Substitutions in a minibinder against a Halomonas venusta DUF2262 protein

A tryptophan, with its broad indole ring, stands out in a loop of the target, the DUF2262 domain-containing protein from Halomonas venusta.

The target sequence, which may be one domain of the protein: MNHPILGQLVSKEAEISSFEGEVIIDGSNVGLNIELDSAPQDQVLMLAEKVVASISILQDKAAAIVSRDLLEAYNSGWNEYDEVQEDGSTKAVVNPKLDSNQFISQFELDSISICGADCVEFWYKPNDLFWGHSVFVTSFDGLEFKDANAQMFG

The starting minibinder, 65 residues long: SNRRVKVAELRKDGNTLEVKIKVEKGNYIVFAYMFRPDGTSSNRPFKIPTLEDAIKVIEKVLAEQ

The predicted pose of the binder on its target:
Amino acid sequence: MNHPILGQLVSKEAEISSFEGEVIIDGSNVGLNIELDSAPQDQVLMLAEKVVASISILQDKAAAIVSRDLLEAYNSGWNEYDEVQEDGSTKAVVNPKLDSNQFISQFELDSISICGADCVEFWYKPNDLFWGHSVFVTSFDGLEFKDANAQMFG
Amino acid sequence: SNRRVKVAELRKDGNTLEVKIKVEKGNYIVFAYMFRPDGTSSNRPFKIPTLEDAIKVIEKVLAEQ
């Protein structure tokens, strides 16, 4: 299916309830995944269209949620590790704490997922901050991001 | 990006310890995840240059439970 705003959407597997595509955001390809989840297709595609049209504002909302939920986890645990030396001894290594701007600057939007009429997910690659784990922000209230959280995945 | 592989799981006193490993840039990264009965969890990575020492770290982490 070719959508006038979202571009080319391809059904995942043999199901017509799931679609994938790509959108250009700030000159980069970002994946787009759409699950109807028993919602009307037009309603779910409209939500996706609004997310892409409002992406800059929504990324600001998501960044605040990432900082709220994960910045302290980084600064109090994930910024530290034990390095095992060649002689078998261990040495604690503590990377510098980050402020919110420094923290958020490490996050790259990788994909957008829309599930049903009200669920929006932003998937991020957080550089090396979380040792190869991804981070995702989920809004359960569509574009409002007032009922939303950030979590690590992996 | 390299996939983390679960290599051990230990359940004791309502706690669950999961141990995962991956190889990155010539090192073995061991993740020791602790999941507690109150729903909290923690992790501290180990960066290890050799497989022999990675195995020792995994064994030590399991034995400390």

All structures are computed, and each effect comes from comparing predicted interfaces, not from measurement. Every substitution is made in the parent, meaning the best binder design so far.

1. Q: What is the predicted effect of Phe31 to Gln on binding? A: Negative. A polar amide replaces an aromatic ring in the binder's third strand. Neither design can be placed reliably on the target, so contacts cannot explain the loss.

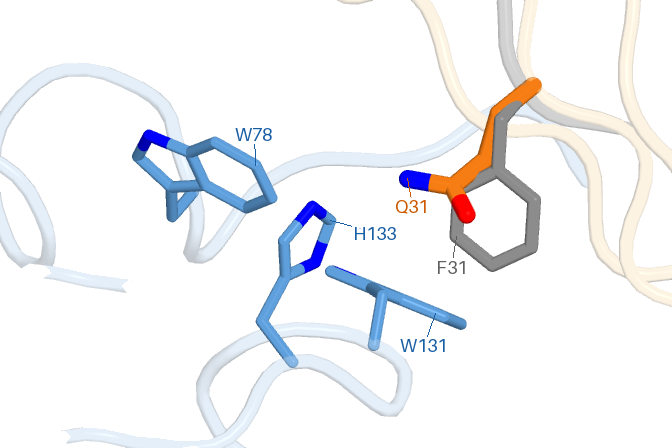
Phe31 to Gln, with the old side chain gray, the new one orange, and target residues Trp78, Trp131 and His133 blue. In every panel, a dashed line is a polar contact in that particular model; the text goes by what most predictions agree on, which may be fewer bonds.

2. Q: Do Lys47 to Gln and Ile48 to Val bring about stronger predicted binding than the parent's? A: No, it weakens. The binder's fourth strand loses a positive charge and some hydrophobic bulk. Docking remains uncertain, and neither substitution can be blamed alone.

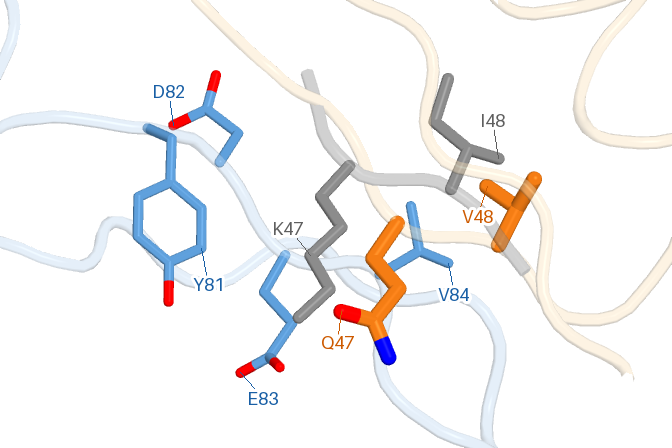
Lys47 to Gln and Ile48 to Val, with target residues Tyr81 through Val84.

3. Q: Does Pro45 to Ile improve modelled binding, or is it a liability? A: It improves it greatly and is carried forward. A well-defined complex appears, in which Ile45 rests against the target's Trp78, Tyr81 and Trp131 and forms a backbone hydrogen bond with its Asp82. Proline lacks a backbone NH, so isoleucine probably both permits strand pairing and fills an aromatic patch.

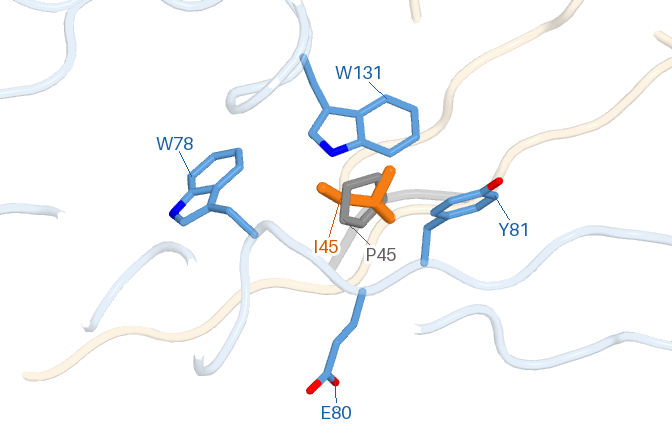
Pro45 to Ile, with target residues Trp78, Glu80, Tyr81 and Trp131.

4. Q: How does Arg3 to Pro affect predicted binding? A: Neutral. Neither residue makes a lasting target contact from this binder loop, and the parent stays.

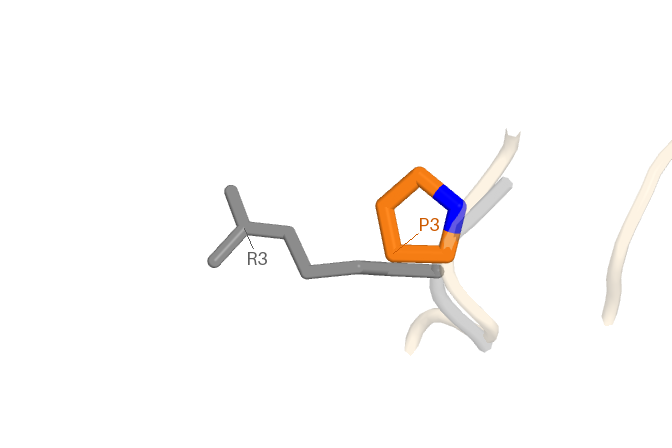
Arg3 to Pro, with no target residue near enough to draw.

5. Q: Is Arg44 to Tyr expected to give stronger binding than the parent's? A: No, much weaker. Arg44, in the fourth strand, forms a salt bridge with target Asp82. Uncharged tyrosine cannot, which may be why the variant finds no settled placement.

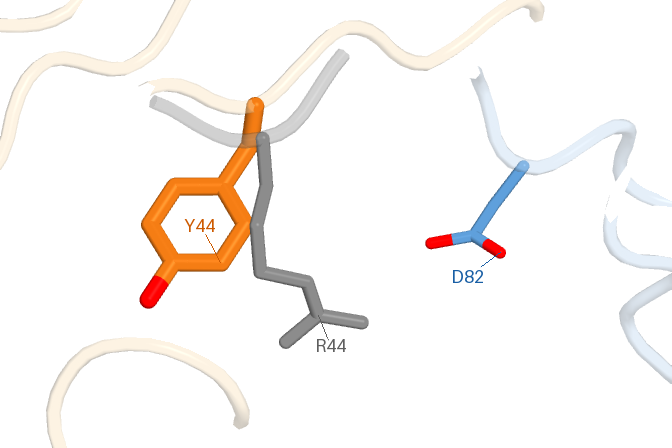
Arg44 to Tyr beside target Asp82, with the variant laid onto the parent's pose.

6. Q: Does Ile48 to Leu help computed binding, or is it a liability? A: It is a large liability. Both residues touch target Val84, but the binder's Lys47 loses its backbone bond to that valine and Pro49 loses its packing there, although binder Tyr33 gains contact with target Trp78. Isoleucine's particular shape may hold this end of the strand in position.

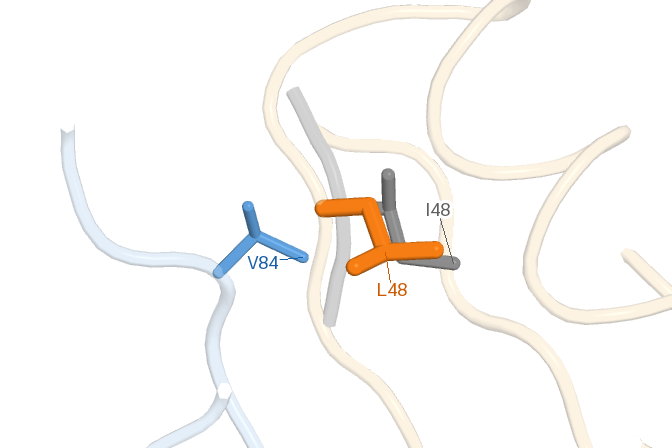
Ile48 to Leu beside target Val84.

7. Q: What effect is Phe46 to Arg predicted to have on binding? A: Strongly negative. Phe46 lies against target Asp82, whereas the variant has no dependable docking. Although arginine could pair with that acid, the ring's packing seems to matter more at this fourth-strand position.

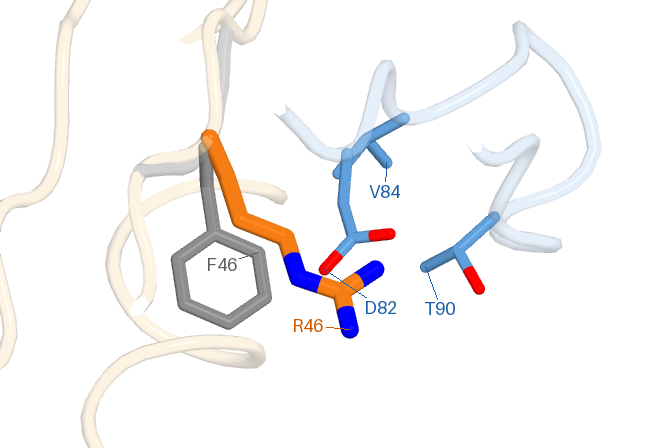
Phe46 to Arg, laid onto the parent's pose, with target Asp82, Val84 and Thr90.

8. Q: Does Asn43 to Ile bring about stronger modelled binding? A: Yes, and this variant becomes the parent. Asn43 touches target Trp78 from the fourth strand; isoleucine reaches target Gly77 as well, and binder Tyr33 joins in against Trp78. A nonpolar side chain plausibly suits the indole better than an amide does.

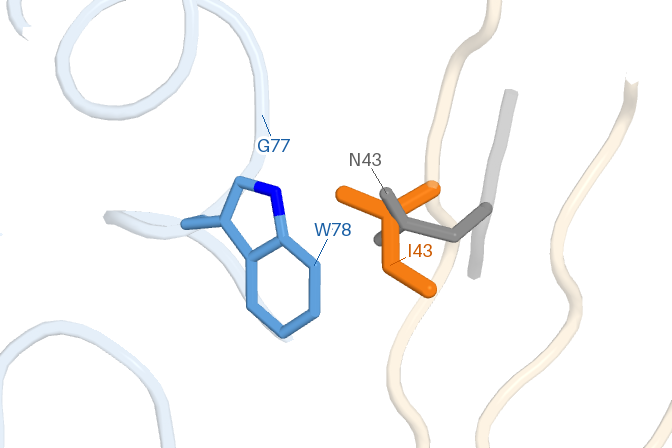
Asn43 to Ile, with target Gly77 and Trp78.

9. Q: Is Phe46 to Pro an improvement or a liability for predicted binding? A: A severe liability. The ring that lay on target Asp82 is gone, and no reliable complex forms. Proline probably also distorts the strand that pairs with the target.

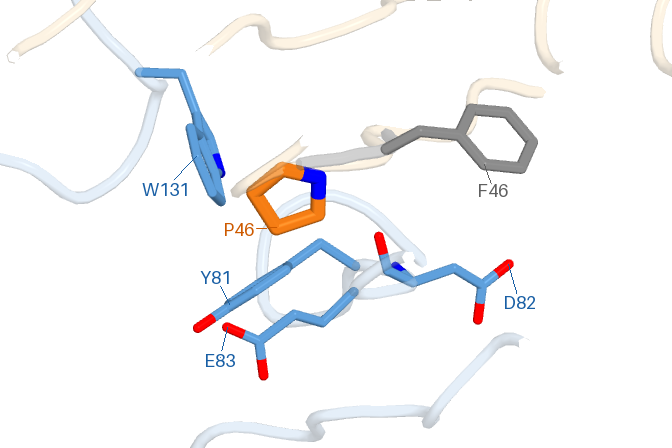
Phe46 to Pro, laid onto the parent's pose, with target Tyr81, Asp82, Glu83 and Trp131.

10. Q: What is the computed effect of Arg44 to Lys on binding? A: Neutral, so the parent keeps arginine. Lysine preserves the salt bridge to target Asp82. Taken with the tyrosine variant, this suggests that positive charge is what the position needs.

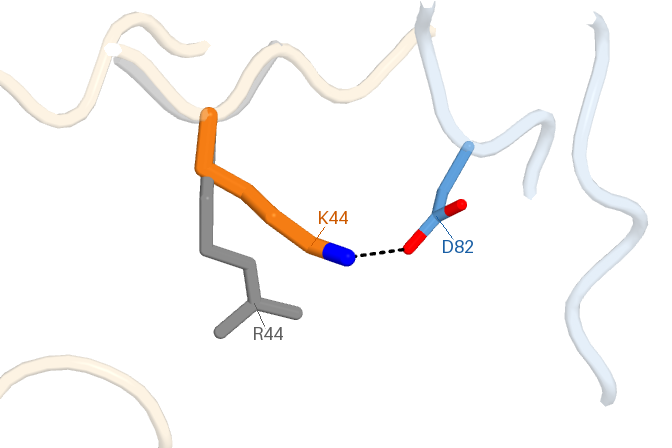
Arg44 to Lys beside target Asp82.

11. Q: Do Lys22 to Tyr and Lys47 to Gly strengthen predicted binding relative to the parent? A: No, it weakens. Binder position 22, in the second strand, loses a glancing contact with target Trp131. Gly47 keeps the backbone bonds to target Asp82 and Val84 but has no side chain to lay on target Tyr81. Either loss could contribute.

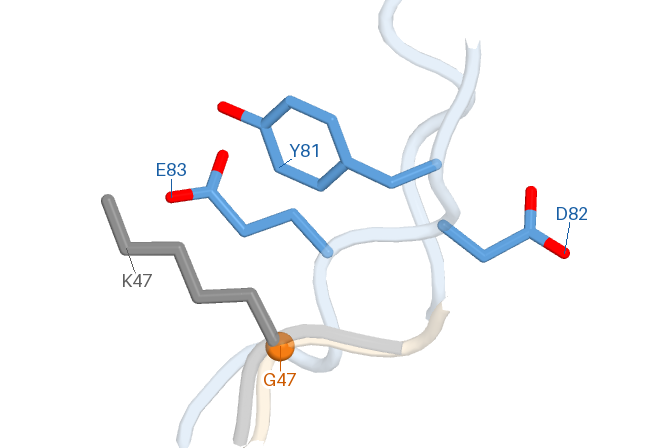
Lys47 to Gly, with target Tyr81, Asp82 and Glu83.

12. Q: Do Arg4 to His and Ile43 to Tyr improve modelled binding, or are they a liability? A: Together they are a major liability. His4 retains the loop's contacts with target Trp131 and His133, and Tyr43 even adds hydrogen bonds to target Trp78. However, binder Tyr33 leaves that tryptophan, and binder Glu24 comes near the like-charged target Asp128. These shifts may be costly, but they cannot be assigned to one substitution.

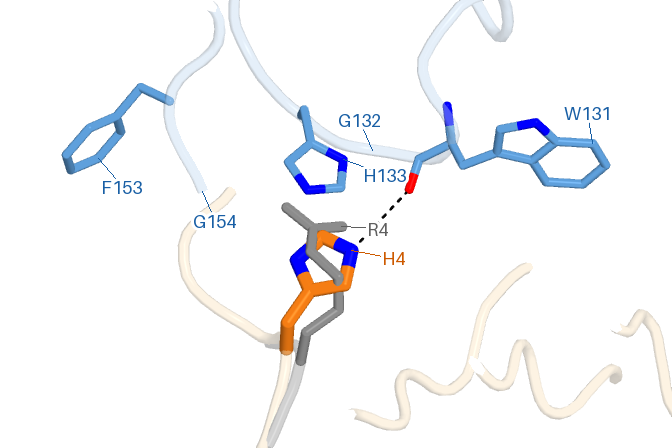
Arg4 to His, with target Trp131, Gly132, His133, Phe153 and Gly154.

13. Q: What is the expected effect of Lys47 to Glu on binding? A: Strongly negative. The position loses its packing against target Tyr81 and its backbone bonds to target Asp82 and Val84, while binder Phe31 parts from target His133. The acidic target strand probably repels glutamate.

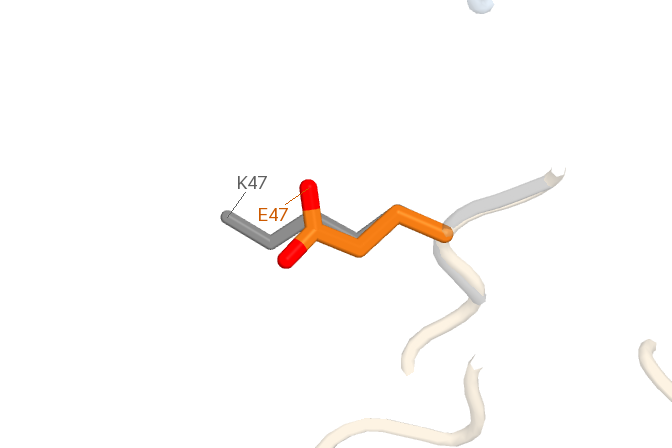
Lys47 to Glu, with the parent laid onto the new pose and no target residue near enough to draw.

14. Q: Do Glu24 to Tyr and Asp53 to Leu bring about stronger computed binding? A: Yes, and both are carried forward. Glu24 has no stable target partner, whereas Tyr24, in the second strand, hydrogen-bonds to target Asp128 and covers target Trp131 and Gly132. In the binder's helix, Leu53 keeps the contact with target Val84 and adds target Glu86. Binder Arg4 also moves its hydrogen bond from the backbone of target Trp131 to that of Gly154. Removing two acids near an acidic surface may help, though their shares are not separated.

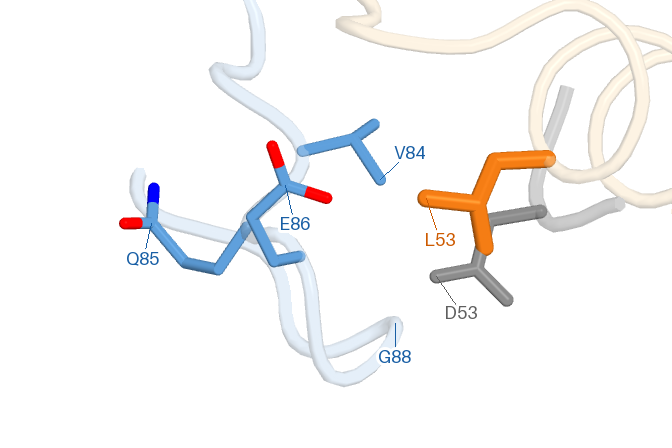
Asp53 to Leu, with target Val84, Gln85, Glu86 and Gly88.

15. Q: Does Arg4 to Ser improve predicted binding, or is it a liability? A: It improves it and is kept. Serine gives up arginine's contacts with target His133 but still hydrogen-bonds to the backbone of target Gly154. Binder Arg3 now meets target Phe153, and binder Lys22 trades packing against target Gly132 for a bond to the Trp131 backbone. The smaller residue may let the loop settle more comfortably.

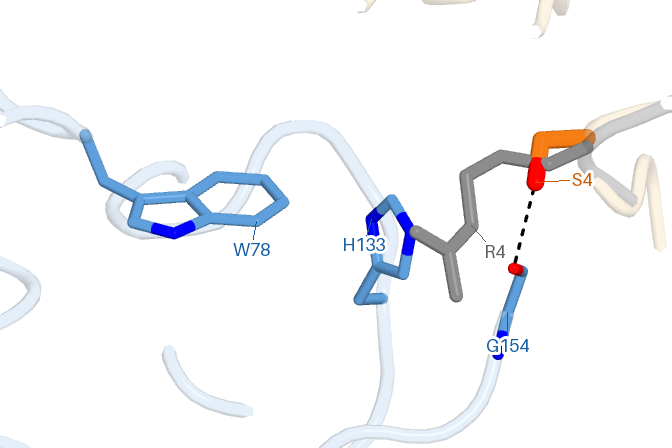
Arg4 to Ser, with target Trp78, His133 and Gly154.

16. Q: What is the modelled effect of Arg3 to Met with Leu10 to Ile? A: Neutral, and neither is kept. Met3 touches target Gly154 as well as Phe153, with no evident gain for the pair. Binder position 10, in the first strand, has no consistent target contact either way.

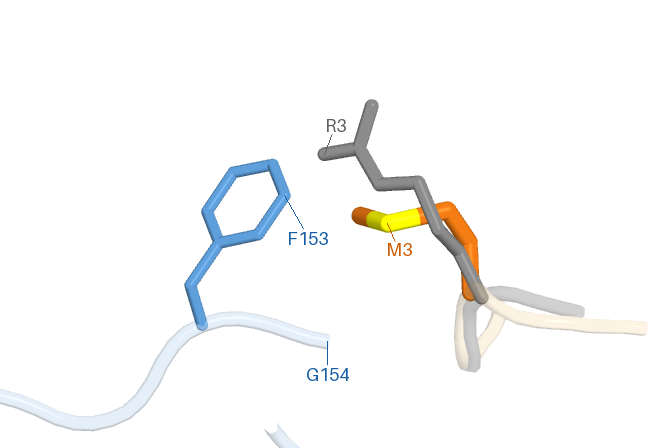
Arg3 to Met, with target Phe153 and Gly154.

17. Q: Does Leu53 to Ser give stronger predicted binding than the parent's? A: No; it roughly matches the parent, which stays. Leucine sits against target Val84 and Glu86, while serine only grazes Val84. That packing thus seems dispensable, and the gain in variant 14 may owe more to Tyr24 or to removing Asp53.

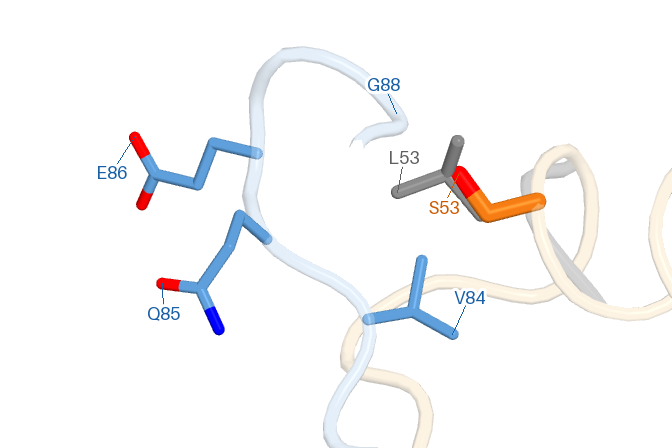
Leu53 to Ser, with target Val84, Gln85, Glu86 and Gly88.

The best design overall is variant 15, which is predicted to bind far better than the start, through a confidently modelled interface. It carries Arg4 to Ser, Glu24 to Tyr, Asn43 to Ile, Pro45 to Ile and Asp53 to Leu.

Its sequence: SNRSVKVAELRKDGNTLEVKIKVYKGNYIVFAYMFRPDGTSSIRIFKIPTLELAIKVIEKVLAEQ

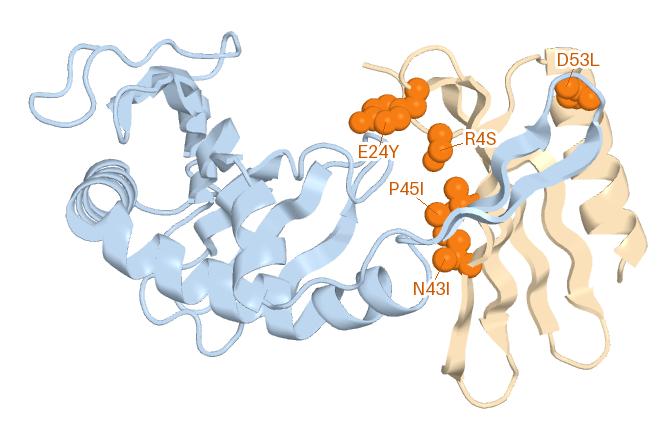
The whole final complex, with the target pale blue, the binder pale orange, and side chains that differ from the start as orange spheres.

Against this target, the predictions favor a binder strand whose backbone pairs, at positions 45 and 47, with target Asp82 and Val84. Along that strand they favor isoleucine at 43 against target Trp78, isoleucine at 45 among target Trp78, Tyr81 and Trp131, phenylalanine at 46 and isoleucine at 48. Binder Phe31 adds a ring against the same tryptophans.

They also favor positive charge facing the target's acids: arginine or lysine at binder position 44 for Asp82, and lysine at 47, which bridges to Glu83 in the final model. At the binder's edges, serine suits position 4 and tyrosine probably suits 24, while 3 and 53 are more tolerant. They disfavor proline in the pairing strand, acidic side chains facing the target's acids, and even the modest change to leucine at 48.